User: How does a helical binder grip a patch made entirely of loops, where greasy side chains sit among acidic ones and exposed backbone?

Advisor: It has to cover the nonpolar surface without stranding polar groups away from water. Here the target is a Raf kinase inhibitor-like protein of the YbhB/YbcL family from Meiothermus granaticius. Every structure and binding effect discussed is computed, not measured.

User: These are the target and the 66-residue starting minibinder.

Target: MGRRFLSWVMALATGMASAHPAGLTSPAFVNGKTIPSHYTCLGAAVSPPLRFGHLPAATQGLVLIAWAGKPPQAQWVLYDLPPEAPGLWENVPLGVEPGLFFQGRNGLDRLGYSPPCAGLRYTFVLYALDVPGMGLTPGASYREVFQKMQGHVLQKFELVGYSGEGPPTVY

Starting binder: MSAQARMTKFFDELLEEYKKGELSKEEALERLEERKEMLRNLFGGENEEFIKQLEKNSKEVKKEIQ

Folding the sequences together gives this model.
């Protein structure tokens, strides 16, 4: 007795076809899973590629902040991202040109991406804003960026990854 | 603003800086390549029309610097 209908129903019941894309994803890893070593201190330590989607229609600008550690510390700060960007490519360079988007100083007082190390939960947060920009100069601190975006956040999206096993994080 | 409008603005700002004497020819050419690559990375992907326009606009800007 062939149960082709049952097989198709079981495949659909696993929920893979009904999952909605998050507003922030990566082609390099799945939300809640391991970040490839290429993007960690165990490898090249470059920023991962990201994809944006499902933004509110009123979105005029974006902020991205990555958080890690206990207590949480900003690891990567981008602001004034254009809402029409489909995402970010891997290995975003330091000293991004003024006028397209800016990188800020993270909790380690560094510009650009600080990679995850041993075993950390690393959370990328995309904030969709109702303003196009922060009114901040290049290289603003994460505190200034976070303060300026208050009252303007339409929605936020999270992407979580874990670094592989390795030495303890050095801050 | 559209990706193409943002590209035009980004290149026009570079040319303005160069024409005001704020950048040397060598600095302007270096920044042109950086801006082209950044625009390609951020907006390019599989968007053939954007890539074609990017190449066309960057060549026009390069002629004005050289």
């Amino acid at each position: 007795m062939g149960r082709r209908f049952l097989s198709w129903v079981m495949a659909l019941a696993t929920g893979m076809a009904s999952a909605h894309p998050a507003g922030l994803t990566s082609p390099a890893f799945v939300n809640g899973k391991t970040i490839p070593s290429h993007y960690t201190c165990l490898g090249a330590a470059v920023s991962p590629p990201l994809r944006f989607g499902h933004l509110p229609a009123a979105t005029q600008g974006l902020v991205l902040i990555a958080w890690a550690g206990k207590p949480p510390q900003a690891q990567w700060v981008l602001y004034d991202l254009p809402p029409e960007a489909p995402g970010l490519w891997e290995n975003v360079p330091l000293g991004v040109e003024p006028g397209l988007f800016f990188q800020g100083r993270n909790g380690l007082d560094r510009l650009g991406y600080s990679p995850p190390c041993a075993g950390l939960r690393y959370t990328f947060v995309l904030y969709a804003l109702d303003v196009p920009g922060m009114g901040l100069t290049p290289g603003a601190s994460y505190r200034e960026v976070f303060q300026k975006m208050q009252g303007h956040v339409l929605q936020k999206f999270e992407l979580v990854g874990y670094s592989g096993e390795g030495p303890p994080t050095v801050y | 603003m559209s990706a193409q409008a943002r590209m035009t603005k980004f290149f026009d700002e570079l040319l303005e800086e160069y024409k005001k004497g704020e950048l040397s020819k060598e600095e302007a050419l270096e920044r042109l390549e950086e801006r082209k690559e950044m625009l390609r990375n951020l907006f390019g992907g599989e968007n053939e029309e954007f890539i074609k326009q990017l190449e066309k606009n960057s060549k026009e800007v390069k002629k004005e610097i050289q």

Advisor: Below, residues numbered above 80 are the target's and the rest are the binder's. The baseline is the best design so far.

User: Does the mutant with A to G at position 3 and L to D at position 42 lose or gain affinity against the baseline?

Advisor: It is predicted to lose heavily, with no reliable pose. A3 only grazes E84, but L42, on helix 2, rests against target P82, A85, W89, L100 and F101. Burying a charge there is the likelier culprit.

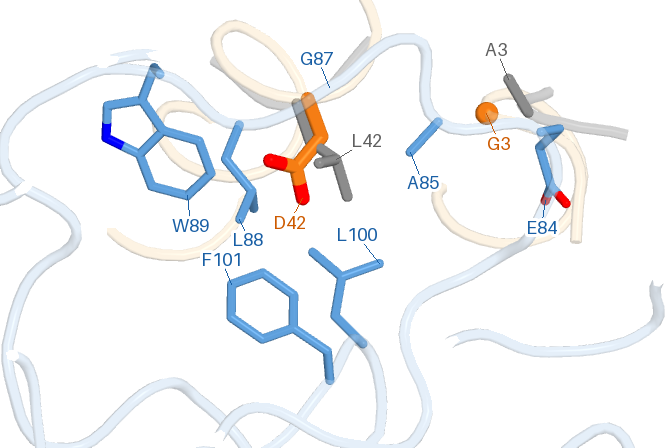
Mutations at 3 and 42 overlaid on the baseline pose near A85 and F101, with old side chains gray, new ones orange and target residues blue. Only one of the repeated predictions is pictured each time, with dashes for its possible hydrogen bonds; the discussion ignores those that don't recur across predictions.

User: Quick check on L to V at position 42: gain, loss, or wash?

Advisor: A large predicted loss, without a dependable pose. Valine is still nonpolar, but may be too short in this setting.

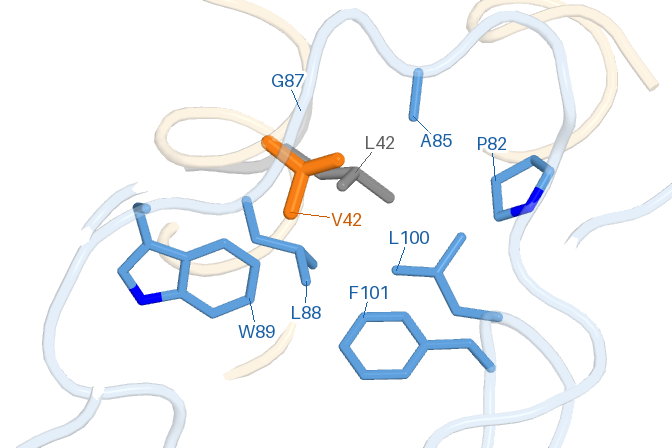
V42 overlaid on the baseline pose near P82 and F101.

User: Tell me whether A to R at position 3 with R to H at position 6 gains or loses affinity.

Advisor: It loses predicted affinity, and its placement is uncertain. R6, on helix 1, forms a salt bridge with target E84, but either mutation could be responsible.

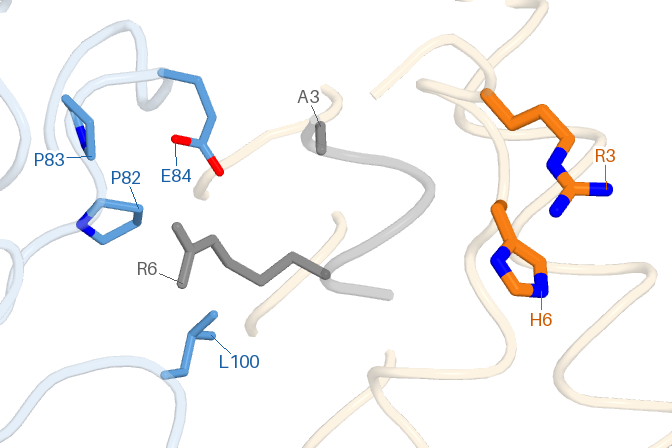
R3 and H6 overlaid on the baseline pose near E84.

User: How does R to Y at position 6 with N to S at position 41 compare?

Advisor: Neither gain nor loss is predicted. Y6 keeps the P82 contact but gives up the salt bridge, while M1's backbone bonds to E84. S41 trades packing on W89 for a backbone hydrogen bond. The baseline stays.

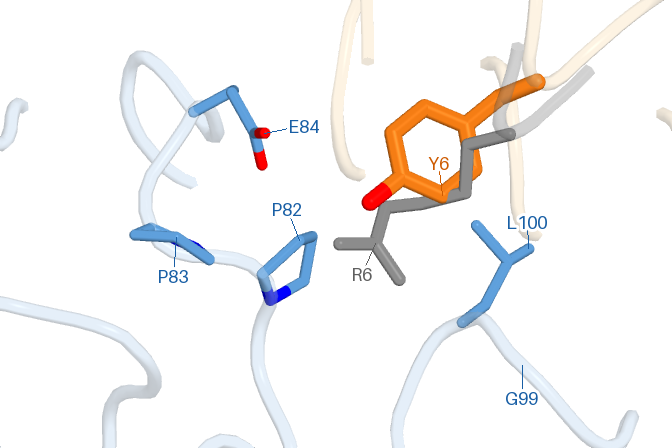
Y6 near target P82 and E84.

User: F to K at position 43: gain, loss, or wash?

Advisor: A steep predicted loss, with no trustworthy pose. F43 covers target P82, E84, A85 and L100, and a possible charge pair with E84 seems a poor substitute for that ring.

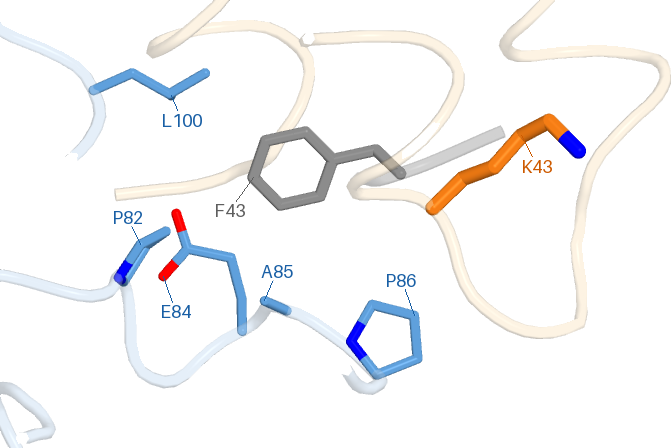
K43 overlaid on the baseline pose near E84 and L100.

User: Tell me about R to N at position 6, R to D at position 31 and L to G at position 42.

Advisor: Predicted affinity falls sharply, and no firm pose emerges. G42 removes a central side chain, N6 cannot form a salt bridge, and D31 puts an acid near target E97. Any could contribute.

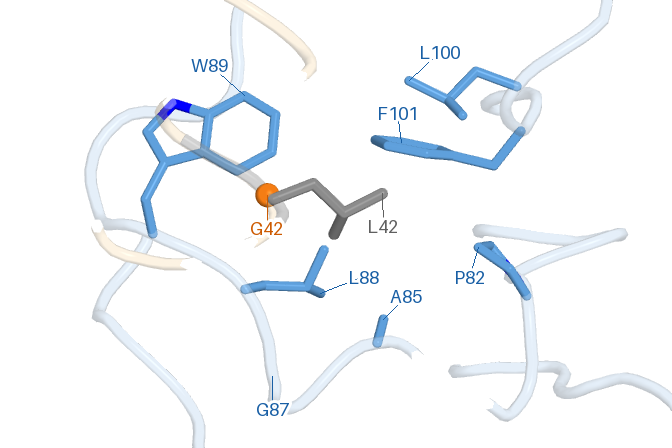
G42 overlaid on the baseline pose near A85 and F101.

User: Does R to Y at position 6, with R to S at position 35 and N to H at position 41, lose or gain?

Advisor: It loses a great deal in the prediction, with no settled pose. Both arginines that pair with target E84 and E97 are gone, though H41 may also matter.

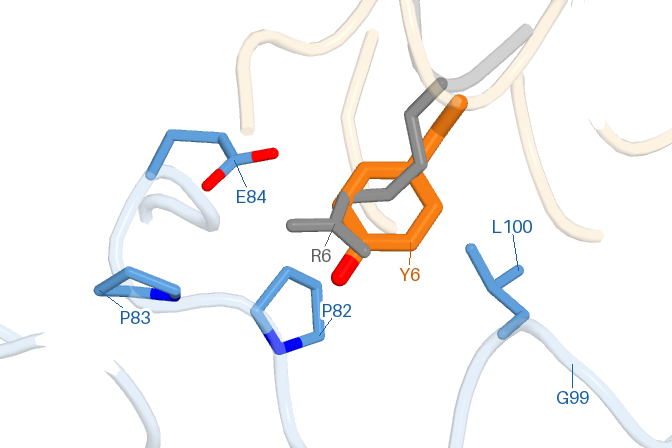
Y6 overlaid on the baseline pose near P82 and E84.

User: L to Y at position 39: gain, loss, or wash?

Advisor: A large computed loss, with placement unreliable. L39 leans on target L100, where a bulky ring may not fit.

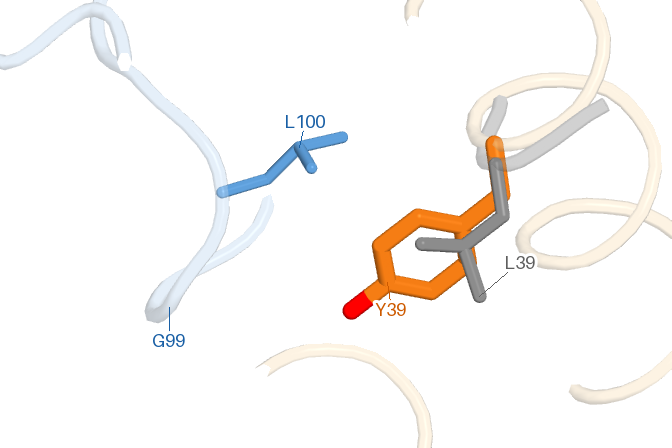
Y39 near target G99 and L100.

User: Tell me whether R to L at position 6 with L to I at position 39 gains or loses.

Advisor: It loses predicted affinity and lacks a convincing pose. Leucine cannot pair with E84, and isoleucine changes the shape against L100; their effects are not separable.

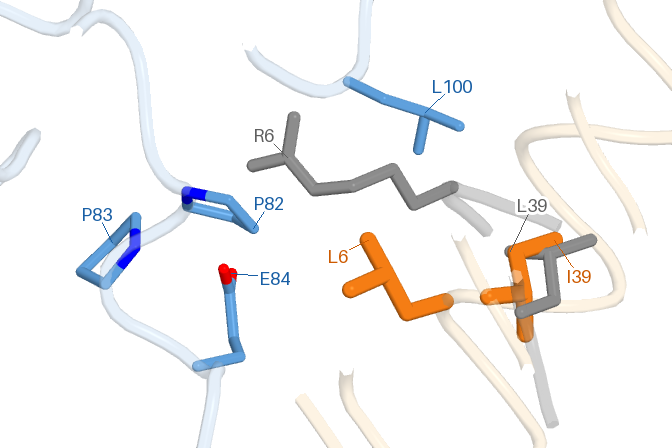
L6 and I39 near target E84 and L100.

User: Does E to H at position 34 lose or gain?

Advisor: It gains predicted affinity and becomes the baseline. E34, on helix 2, only brushes target E97, whereas H34 packs against it and hydrogen-bonds to L94's backbone. Removing an acid beside an acid probably helps too.

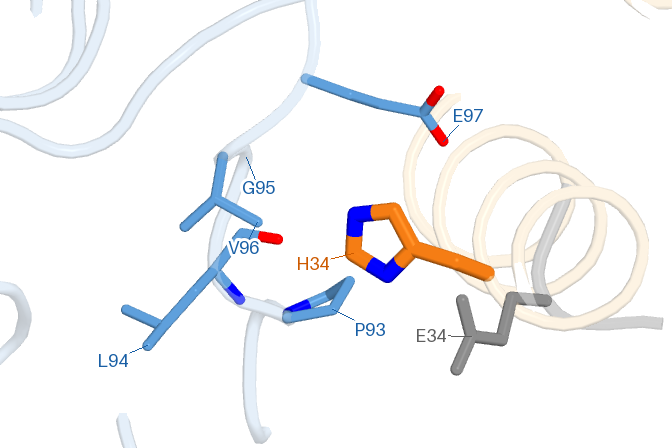
H34 near target L94 and E97.

User: F to L at position 10, E to Q at position 37 and L to V at position 42: gain, loss, or wash?

Advisor: A predicted gain, and all three carry forward. L10, on helix 1, still touches target G99 and L100, and Q37 still touches P93. V42 keeps L100 and F101, exchanging P82 for A85. R35 swaps its salt bridge for a bond to P98's backbone. Valine's earlier loss suggests its fit depends on the surrounding residues.

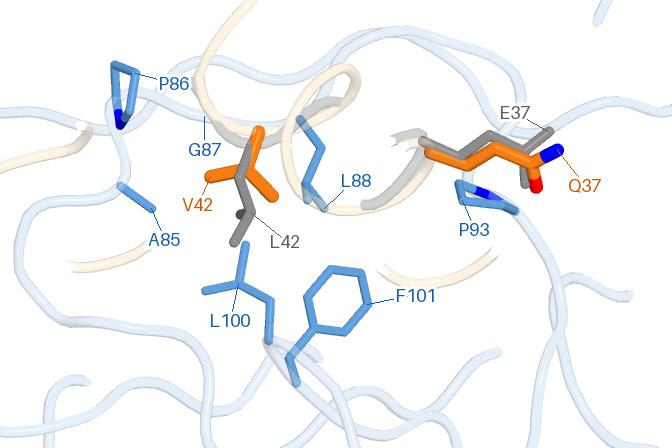
Q37 and V42 near target P93, A85 and F101.

User: Tell me about S to K at position 2, V to Q at position 42 and E to V at position 46.

Advisor: Predicted affinity drops steeply, leaving no credible pose. Loop residues S2 and E46 hardly reach the target, so suspicion falls on a polar amide against A85, L100 and F101.

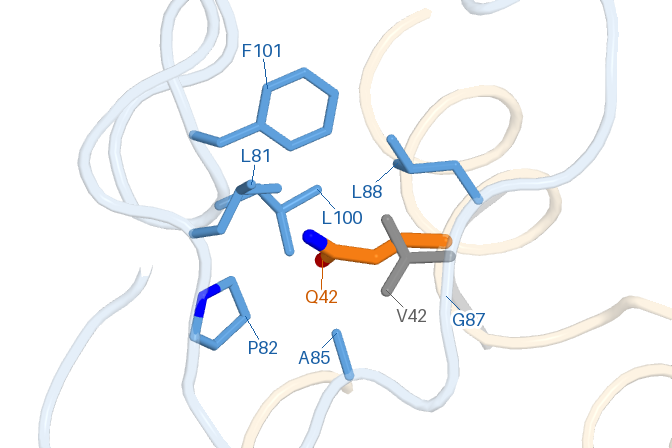
Q42 near target A85, L100 and F101.

User: Does L to K at position 10 with V to K at position 42 lose or gain?

Advisor: It is predicted to lose heavily, with the pose unresolved. Both positions touch target L100, and charges probably suit neither.

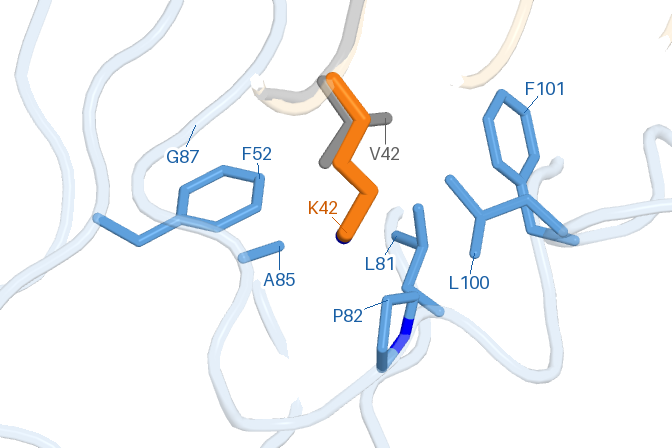
K42 overlaid on the baseline pose near L100 and F101.

User: V to L at position 42: gain, loss, or wash?

Advisor: A predicted loss. Leucine regains P82 and R35's salt bridge returns, but M38 leaves target G99 and F43 leaves L100. The larger side chain may now displace its neighbours.

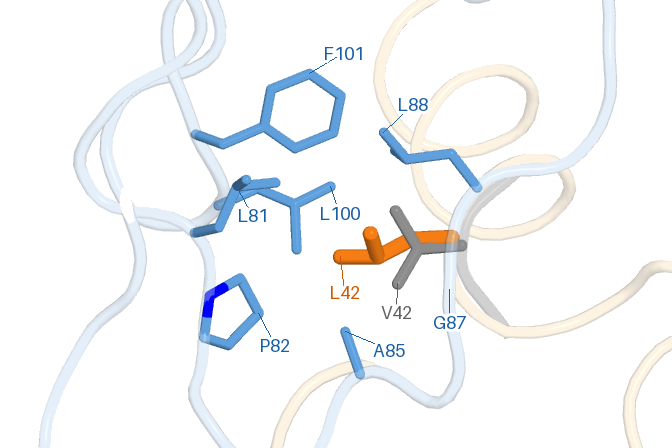
L42 near target P82, L100 and F101.

User: Tell me whether R to H at position 6 with M to Q at position 38 gains or loses.

Advisor: It gains predicted affinity and is the new baseline. H6 replaces the E84 salt bridge with a hydrogen bond. Like methionine, Q38 on helix 2 packs against target L100 and F101, but its amide also bonds to both backbones. That plausibly satisfies covered polar groups, though neither mutation is isolated.

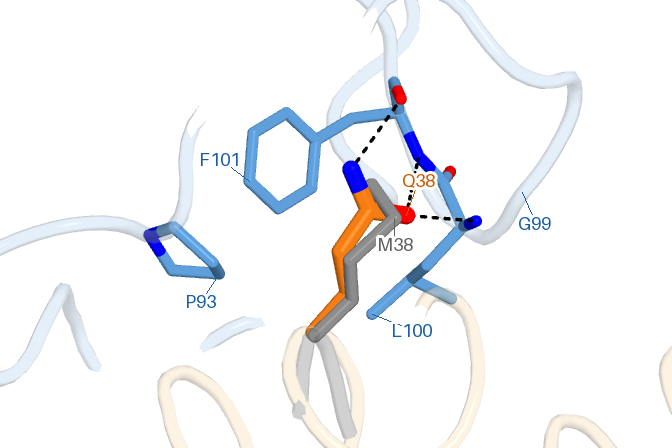
Q38 near target L100 and F101.

User: Does L to F at position 10 lose or gain?

Advisor: It loses a lot of predicted affinity. Both residues touch G99 and L100, so the contacts don't explain it.

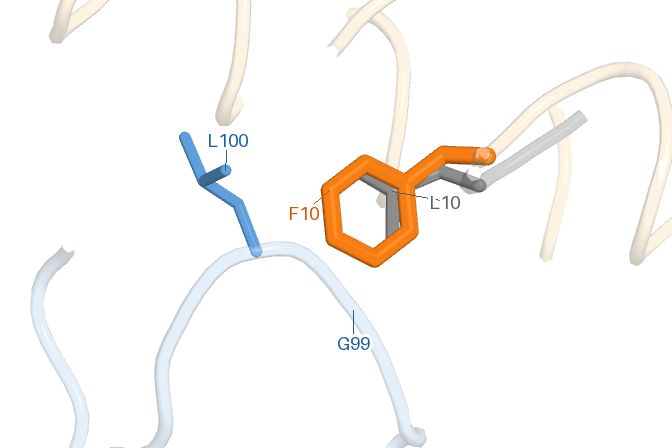
F10 near target G99 and L100.

User: N to V at position 41: gain, loss, or wash?

Advisor: A predicted wash, so N41 stays. Valine gives up side-chain hydrogen bonds to the backbone of target W89 and E90, keeps the backbone-to-backbone bond with W89, and adds packing on F101, which may compensate.

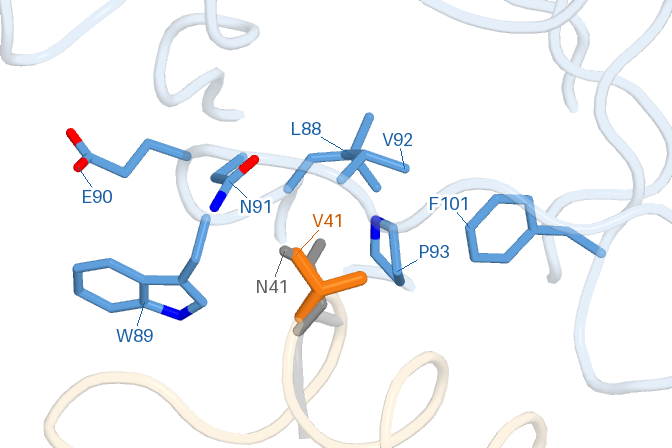
V41 near target W89, E90 and F101.

User: Tell me whether Q to N at position 38 with L to A at position 39 gains or loses.

Advisor: Predicted affinity falls sharply. The shorter N38 bonds to L100's backbone but no longer to F101's, and A39 offers L100 less surface. Either shortening could matter.

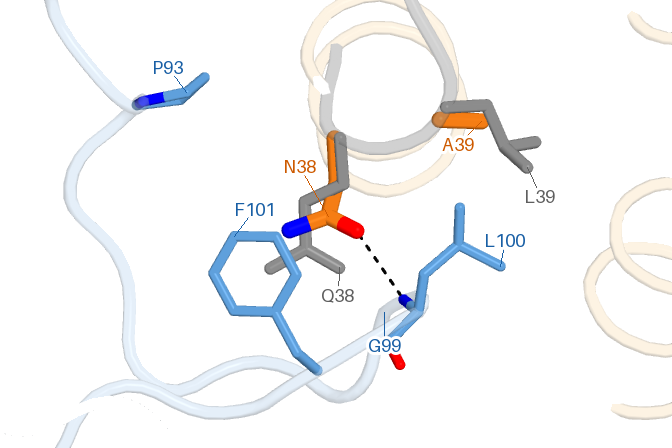
N38 and A39 near target L100 and F101.

User: Which design is best overall?

Advisor: The one carrying H6, L10, H34, Q37, Q38 and V42. It is predicted to bind far better than the start, with a confidently modelled interface.

Final binder: MSAQAHMTKLFDELLEEYKKGELSKEEALERLEHRKQQLRNVFGGENEEFIKQLEKNSKEVKKEIQ

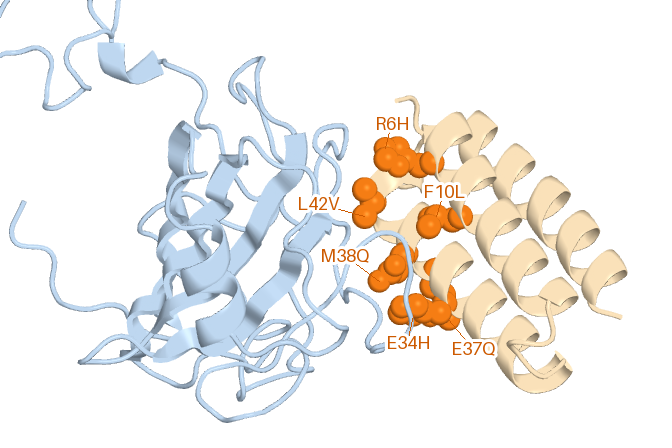
The final complex, target pale blue and binder pale orange, with side chains changed from the start as orange spheres.

User: What does this target want from a binder?

Advisor: The predictions favor nonpolar cover around target L100, from L10, L39, V42 and F43. Size matters: once the other mutations are in place, leucine beats phenylalanine at 10 and valine beats leucine at 42.

Around that core they favor hydrogen bonds: H34 and R35 to the backbone of E97 and P98, Q38 to that of L100 and F101, and H6 to E84. The starting salt bridges appear replaceable, and position 41 accepts asparagine or valine.

They disfavor charged or polar residues at 42, lysine at 43, tyrosine at 39, glutamate at 34, and shortening 38 and 39 together.